Client: How does a small protein grip a site made largely of leucine, valine and phenylalanine, edged with serine- and glycine-rich loops?

Consultant: It has to cover greasy side chains without stranding polar groups away from water. This site belongs to an SRPBCC domain-containing protein from Xylaria. All structures and binding effects here are computed estimates, untested by experiment.

Client: The target sequence is: MVSASATIEIARSPAQVRHVFIDFARFHEWCQGPVKAVQTLAPEGRIDIGDKVKVAFGGGISVTAEITENSPAEFRWRASLPGLLKAEHSFQFEESKVTPGSTTFVNSESFTGFLSLLSSGSHDGSSPGFEKFNQSLKQRAERLEES

The starting minibinder, our first baseline, is: DTSDMTSVFRMRFTDRDGRDRQILLFARHEPDGTVTAVFEAPKGRRTARLTEKQFQQLLAILAWQE

One mutant combines binder mutations Arg12Lys, Ile61Thr and Leu62His. Arg12 bonds through backbone to target His123 and Asp124. On the binder's helix, Ile61 touches target Val63, Ala79, Leu81 and Leu85, and Leu62 touches target Phe111. With only these differences, would predicted binding stay the same?

Consultant: No, it would fall sharply. The binder shifts, Lys12 keeps just the His123 bond, Thr61 moves to Phe111, and His62 finds no stable partner. Polar groups probably suit this greasy patch poorly.

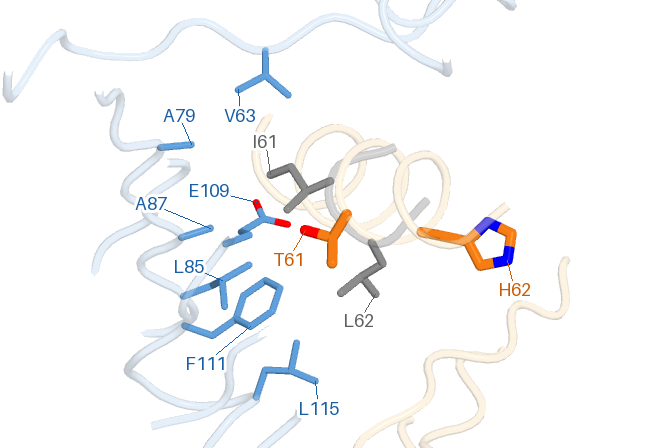
Ile61Thr and Leu62His near target Val63, Leu85 and Phe111, with old side chains gray, new ones orange and target residues blue. Dashes in these pictures mark polar contacts in a single prediction; only those that persist from model to model count as bonds in the text.

Client: Take Pro42Ile, Gln57Val and Ile61Trp. Loop residue Pro42 touches target Leu118, Gln57 hydrogen-bonds to target Ser62's backbone, and Ile61 occupies that greasy patch. How does the modelled interaction change?

Consultant: It is diminished. Ile42 loses Leu118, and Val57's side chain cannot hydrogen-bond. Trp61 reaches target Ala87 and bonds to Glu109, which apparently doesn't compensate.

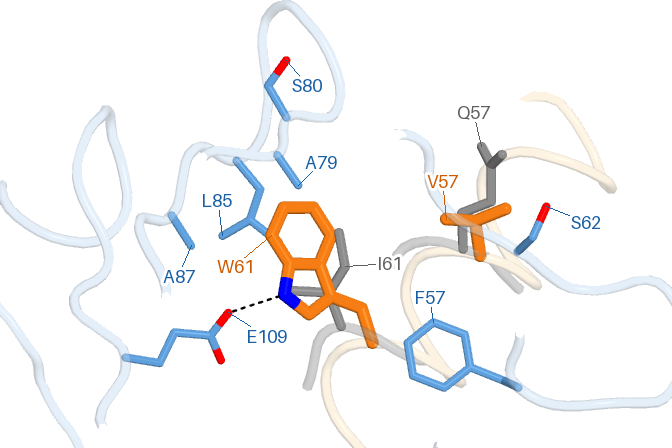
Ile61Trp and Gln57Val near target Ser62, Ala87 and Glu109.

Client: Would ordering Met11Ile, Arg12Lys and Arg46His give me a better predicted binder? These strand residues meet target Val2 and His123, His123 and Asp124, and Phe114, respectively.

Consultant: No, an equivalent one. Ile11 and Lys12 only graze the target, while His46 keeps Phe114. The lost contacts seem to matter little here.

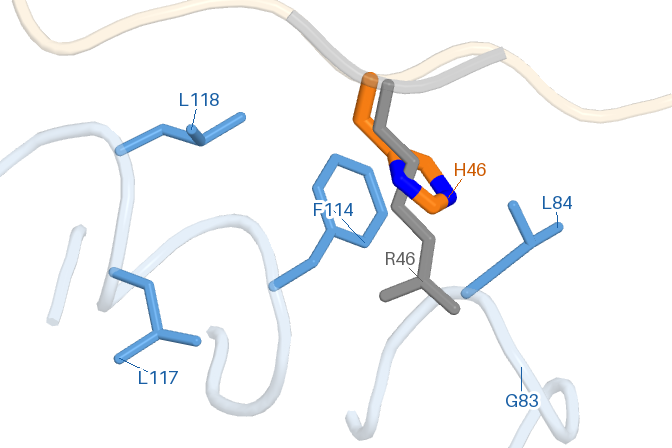
Arg46His near target Phe114, Leu117 and Leu118.

Client: Loop residue Arg16 just brushes target Ser120. Does Arg16Lys strengthen the predicted hold?

Consultant: No, it stays roughly where it was. Lysine keeps the charge and the same marginal contact.

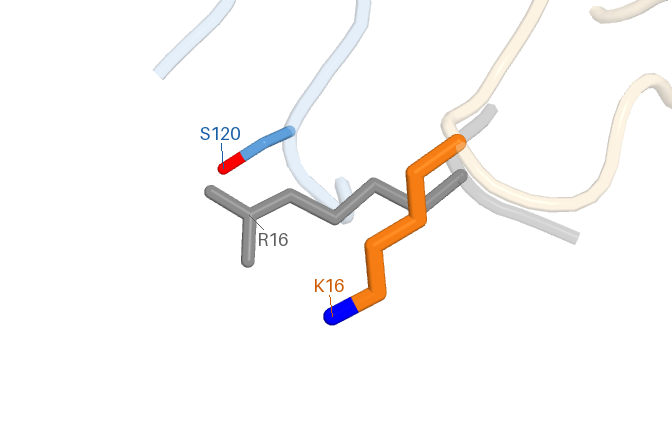
Arg16Lys beside target Ser120.

Client: Consider Met11Arg, Arg16Lys and Gln54Arg. Met11 touches target Val2 and His123, Arg16 brushes Ser120, and helix residue Gln54 skims Leu81. Would predicted binding remain the same?

Consultant: No, it would increase, and this becomes the baseline. Arg11 grazes target Ser3 and Leu118, Lys16 meets His123, and Arg54 lies against Pro82 and Leu84. Binder Asp20 also stops crowding the like-charged target Asp124. Arginine's long stem may help cover Leu84, but the credit belongs to the set.

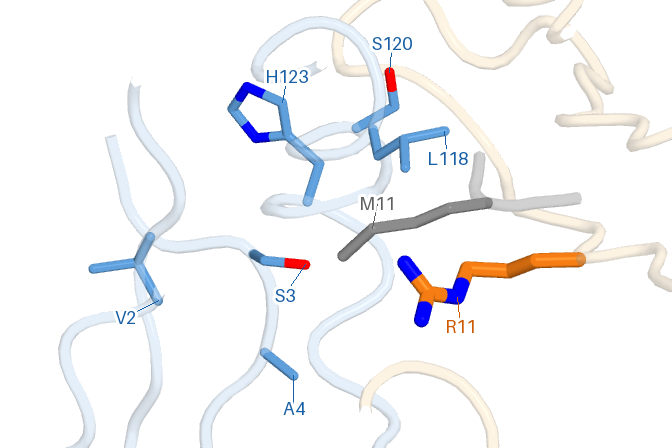
Met11Arg near target Val2, Ser3, Leu118 and His123.

Client: What do Phe39Arg, Leu58Ile and Ala60Lys do to the computed interaction? Strand residue Phe39 touches target Leu115 and Leu118, Leu58 touches Leu81 and Leu115, and Ala60 touches Phe57.

Consultant: They diminish it. Arg39 trades both leucines for Phe114, Ile58 makes only glancing contacts, and Lys60 adds target Ile61. Poorer coverage of the target's leucines is a plausible cause.

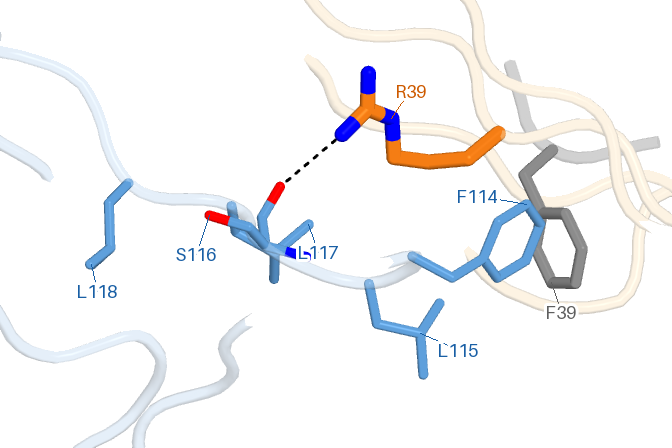
Phe39Arg near target Phe114, Leu115 and Leu118.

Client: Are Arg12Leu, Gln65Leu and Glu66Met predicted to make a better binder? Arg12 now has no stable partner, and terminal Glu66 skims target Pro128 and Gly129. Gln65 hydrogen-bonds to target Ser3 and Glu109, with backbone bonds to Ser127 and Gly129.

Consultant: No, a much worse one. Positions 12 and 66 change little, but Leu65 loses those bonds and touches only Phe111. That suggests position 65 needs a polar tip.

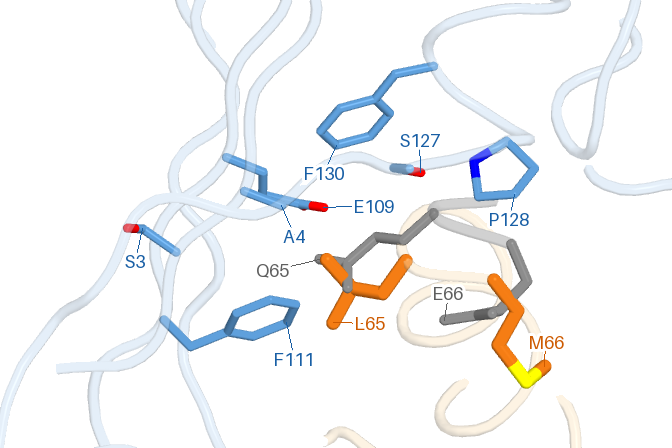
Gln65Leu and Glu66Met near target Ser3, Glu109 and Pro128.

Client: Do Lys16Asn, Arg45Tyr and Ala60Tyr tighten the modelled grip? Lys16 touches target His123, strand residue Arg45 grazes Leu117, and Ala60 meets Phe57.

Consultant: No, it weakens. Asn16 bonds to Ser120 through backbone, Tyr45 still grazes Leu117, and Tyr60 bonds to target Gly58's backbone. However, the binder moves and Gln65 loses its bond to Glu109, which may outweigh those gains.

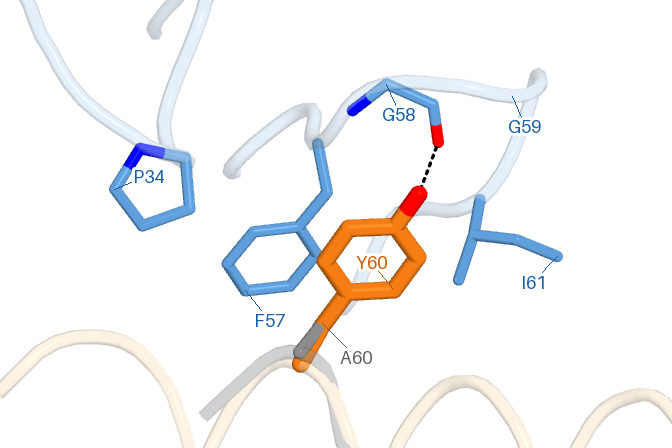
Ala60Tyr near target Phe57, Gly58 and Ile61.

Client: Suppose the only differences were Asp15Met, Gln56Tyr and Ile61Phe. Asp15 skims target His123, Gln56 touches target Ile61, and the binder's own Ile61 now touches Leu81 and Phe111. Would predicted binding be unchanged?

Consultant: No, it would drop greatly. Met15 meets Gly121, and Tyr56 keeps its partner. Phe61 spreads from target Phe57 to Ala87, but both it and binder Leu62 lose Phe111. The ring may disturb the helix's seating.

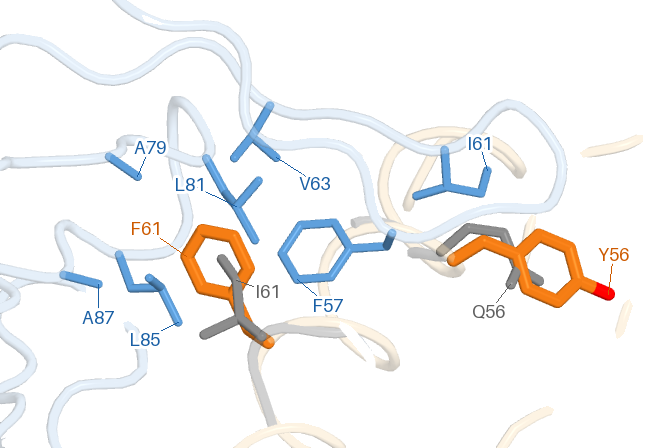
Ile61Phe and Gln56Tyr near target Phe57, Ile61 and Leu81.

Client: How do Thr14Tyr, Ala41His and Ala60Ile alter the predicted interaction? Thr14 brushes target His123 and Asp124, strand residue Ala41 touches Leu117, and Ala60 touches Phe57.

Consultant: They leave it essentially unaltered. Tyr14 has no lasting contact, while His41 and Ile60 keep the old partners. These positions seem to have spare room.

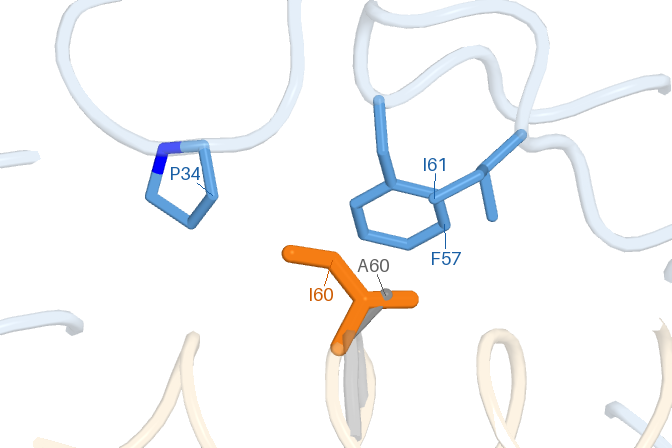
Ala60Ile near target Pro34, Phe57 and Ile61.

Client: Should I expect a better binder from Arg11His, Leu50Phe and Trp64Tyr? Arg11 grazes target Ser3 and Leu118, and Leu50 touches Leu84. Helix residue Trp64 nestles among target Pro34, Val35, Trp77, His89, Phe91, Phe130 and Phe133.

Consultant: No, a far worse one is predicted. His11 skims Val2 and Phe50 keeps Leu84. Tyr64 gains Phe57 but loses Trp77, Phe91 and Phe133, so the smaller ring probably underfills this aromatic pocket.

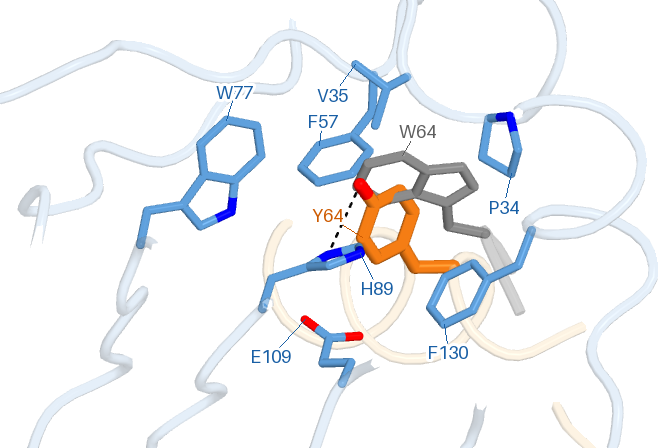
Trp64Tyr among target Pro34, Trp77, His89 and Phe130.

Client: Do Phe13Tyr, Arg46His and Ala60Gly strengthen computed binding? Strand residue Phe13 touches target Ser120 and Gly121, Arg46 now spans Phe114, Leu115 and Leu117, and Ala60 meets Phe57.

Consultant: No, it gets much weaker, and the binder settles differently. Tyr13 keeps only Gly121, His46 only Phe114, and Gly60 has just fleeting contacts. Glycine may also loosen the helix.

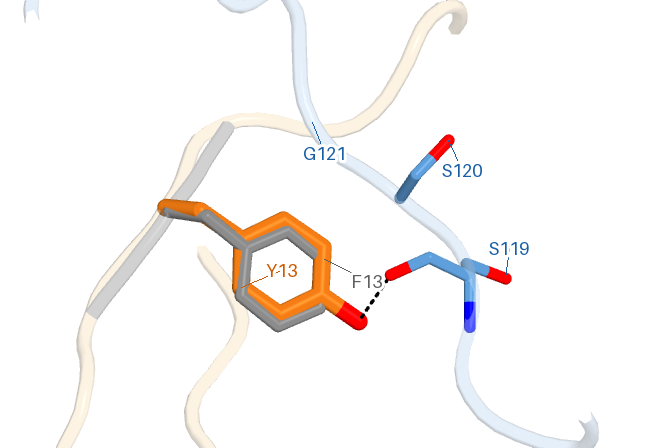
Phe13Tyr near target Ser119, Ser120 and Gly121, with the old binder overlaid on the new pose.

Client: With Arg11Phe, Leu50His and Leu58Trp, would predicted binding hold steady? Arg11 grazes target Ser3 and Leu118, Leu50 covers Leu84, and Leu58 lies against Leu81 and Leu115.

Consultant: No, it would fall steeply. The complex has no reliable predicted arrangement, so contacts can't explain this. Crowding by Trp58 is only a guess.

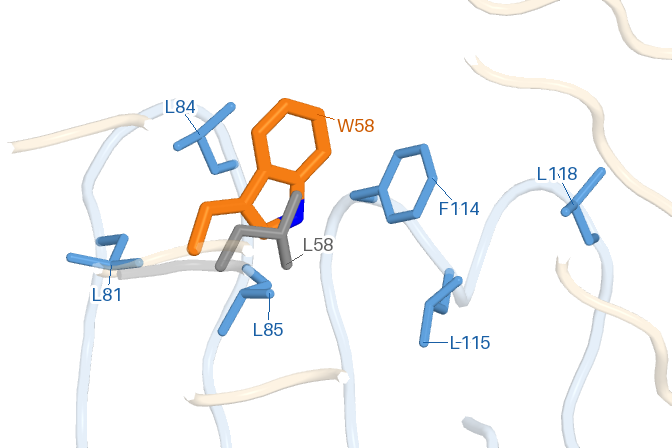
Leu58Trp near target Leu81, Leu85 and Leu115.

Client: How does Ile61Trp alone change the modelled interaction? The isoleucine touches target Leu81 and Phe111.

Consultant: It is greatly diminished. Trp61 reaches Ala79, Ser80, Leu85 and Ala87 and bonds to Glu109, yet leaves Phe111. Binder Leu62 also loses Leu118, and Gln65 loses Ala4. The bulky ring likely displaces its helix neighbours, so extra contacts need not mean a better fit.

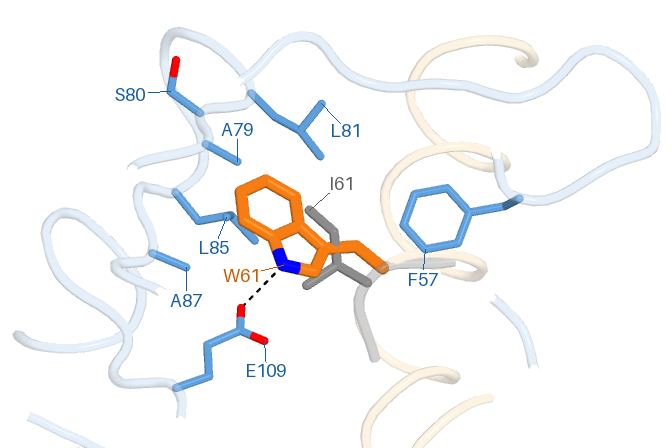
Ile61Trp near target Ala79, Leu85 and Glu109.

Client: Would Arg46His alone give a better predicted binder? Arg46 lies across target Phe114, Leu115 and Leu117.

Consultant: No, a worse one. His46 retains only Phe114. The earlier mutant with this swap may have tolerated it because arginine then touched only Phe114; now its length seems useful.

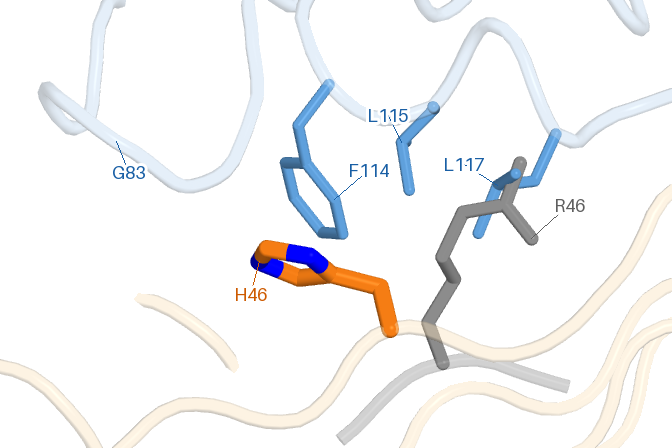
Arg46His near target Phe114, Leu115 and Leu117.

Client: Do Phe13Tyr, Ala41Ser and Gln57Met improve the predicted hold? Phe13 meets target Ser120 and Gly121, Ala41 meets Leu117, and Gln57 bonds to Ser62's backbone while touching Val63 and Leu81.

Consultant: No, it weakens. Tyr13 keeps its contacts, Ser41 eases away from Leu117, and Met57 keeps the greasy contacts without the bond. Losing that bond may be costly, as with Val57, though neither mutation appears alone.

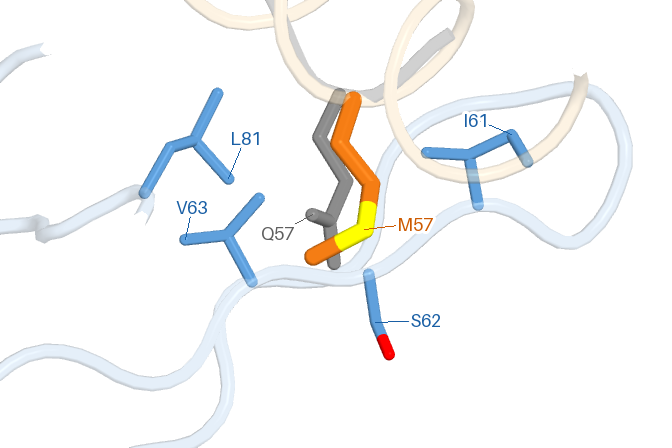
Gln57Met near target Ser62, Val63 and Leu81.

Client: Phe39 touches target Leu115 and Leu118. If Phe39Leu were the only difference, would predicted binding remain the same?

Consultant: No, it would increase, giving a new baseline. Leu39 meets Phe114, Leu115 and Leu117, binder Leu25 gains Phe114, and Arg46 bonds to target Gly113's backbone. Binder Leu62 loses Phe111 and Leu118, but a smaller side chain that is still greasy probably lets the sheet sit more snugly.

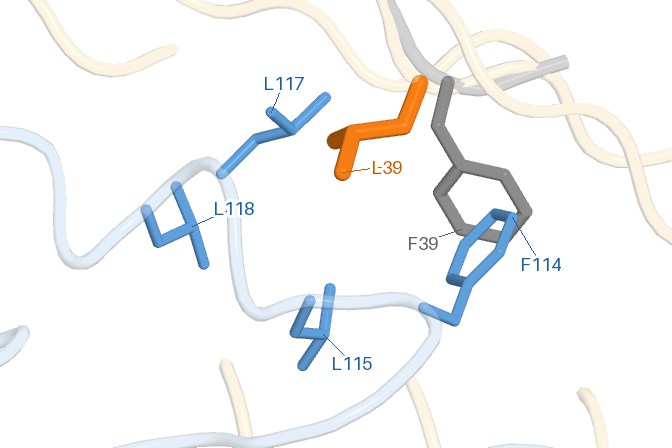
Phe39Leu among target Phe114, Leu115, Leu117 and Leu118.

Client: How do Phe13Val, Thr14Ile and Gln65Tyr affect the computed interaction? Phe13 now touches target Ser122, which Thr14 skims. Gln65 bonds to Ser3 and Glu109 and touches Ala4, Phe111 and Phe130.

Consultant: It is enhanced, and this becomes the baseline. Val13 makes only light contact, and Ile14 meets Asp124. Tyr65 loses the backbone bonds to Ser127 and Gly129, but keeps those to Ser3 and Glu109 and adds Leu118. A ring with a polar tip may satisfy both chemistries, although its contribution isn't isolated.

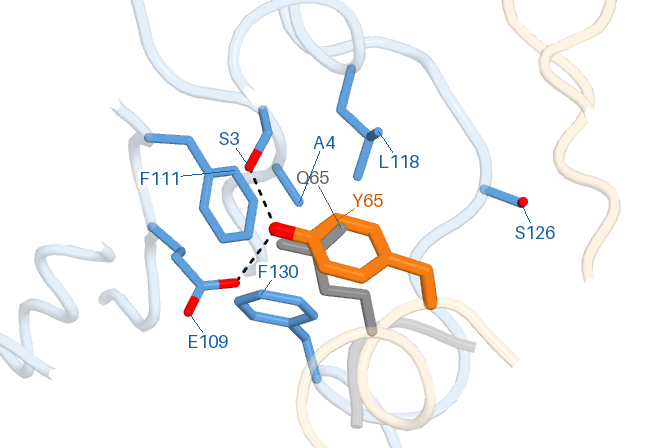
Gln65Tyr near target Ser3, Glu109, Phe111 and Leu118.

Client: Arg12 now pairs backbone to backbone with target Ser126. Would ordering Arg12Tyr give me a better predicted binder?

Consultant: No, an equivalent one. Tyr12 only brushes Gly125 and Ser126, so this position appears to contribute little.

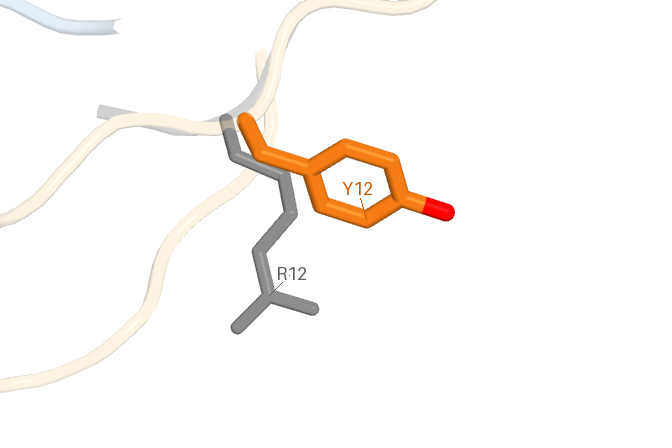
Arg12Tyr, with no target residue close enough to be drawn.

Client: Which design comes out best overall?

Consultant: The one carrying Met11Arg, Phe13Val, Thr14Ile, Arg16Lys, Phe39Leu, Gln54Arg and Gln65Tyr. It is predicted to bind far better than the start, with a confidently modelled interface. Its sequence is: DTSDMTSVFRRRVIDKDGRDRQILLFARHEPDGTVTAVLEAPKGRRTARLTEKRFQQLLAILAWYE

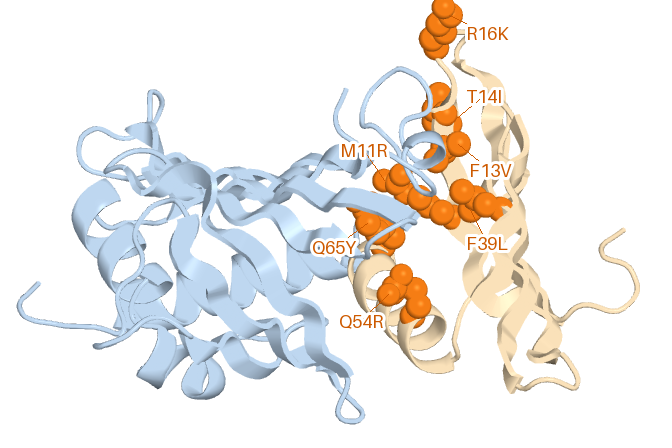
The final complex, with the target pale blue, the binder pale orange and side chains that differ from the start as orange spheres.

Client: So what does this target want from a binder?

Consultant: On the binder's helix, the predictions favor tryptophan at 64 for the aromatic pocket, isoleucine at 61 against target Leu81 and Phe111, and leucines at 58 and 62. They favor hydrogen-bonding tips where the greasy surface offers a partner: glutamine at 57 for target Ser62, and tyrosine at 65 for Ser3 and Glu109. Arginine at 54 suits the edge by target Pro82 and Leu84.

On the sheet, they favor leucine at 39 and a long arginine at 46 over the target's Phe114 to Leu118 stretch. Binder positions 12 and 16 look more forgiving.

They disfavor large rings at 61, histidine at 46, charge at 39, polar replacements at 61 and 62, a smaller ring at 64, and losing the polar tips at 57 and 65. The evidence is firmest for Phe39Leu, Arg46His and Ile61Trp, which each appear alone; the other preferences and cautions are inferred from combined mutations.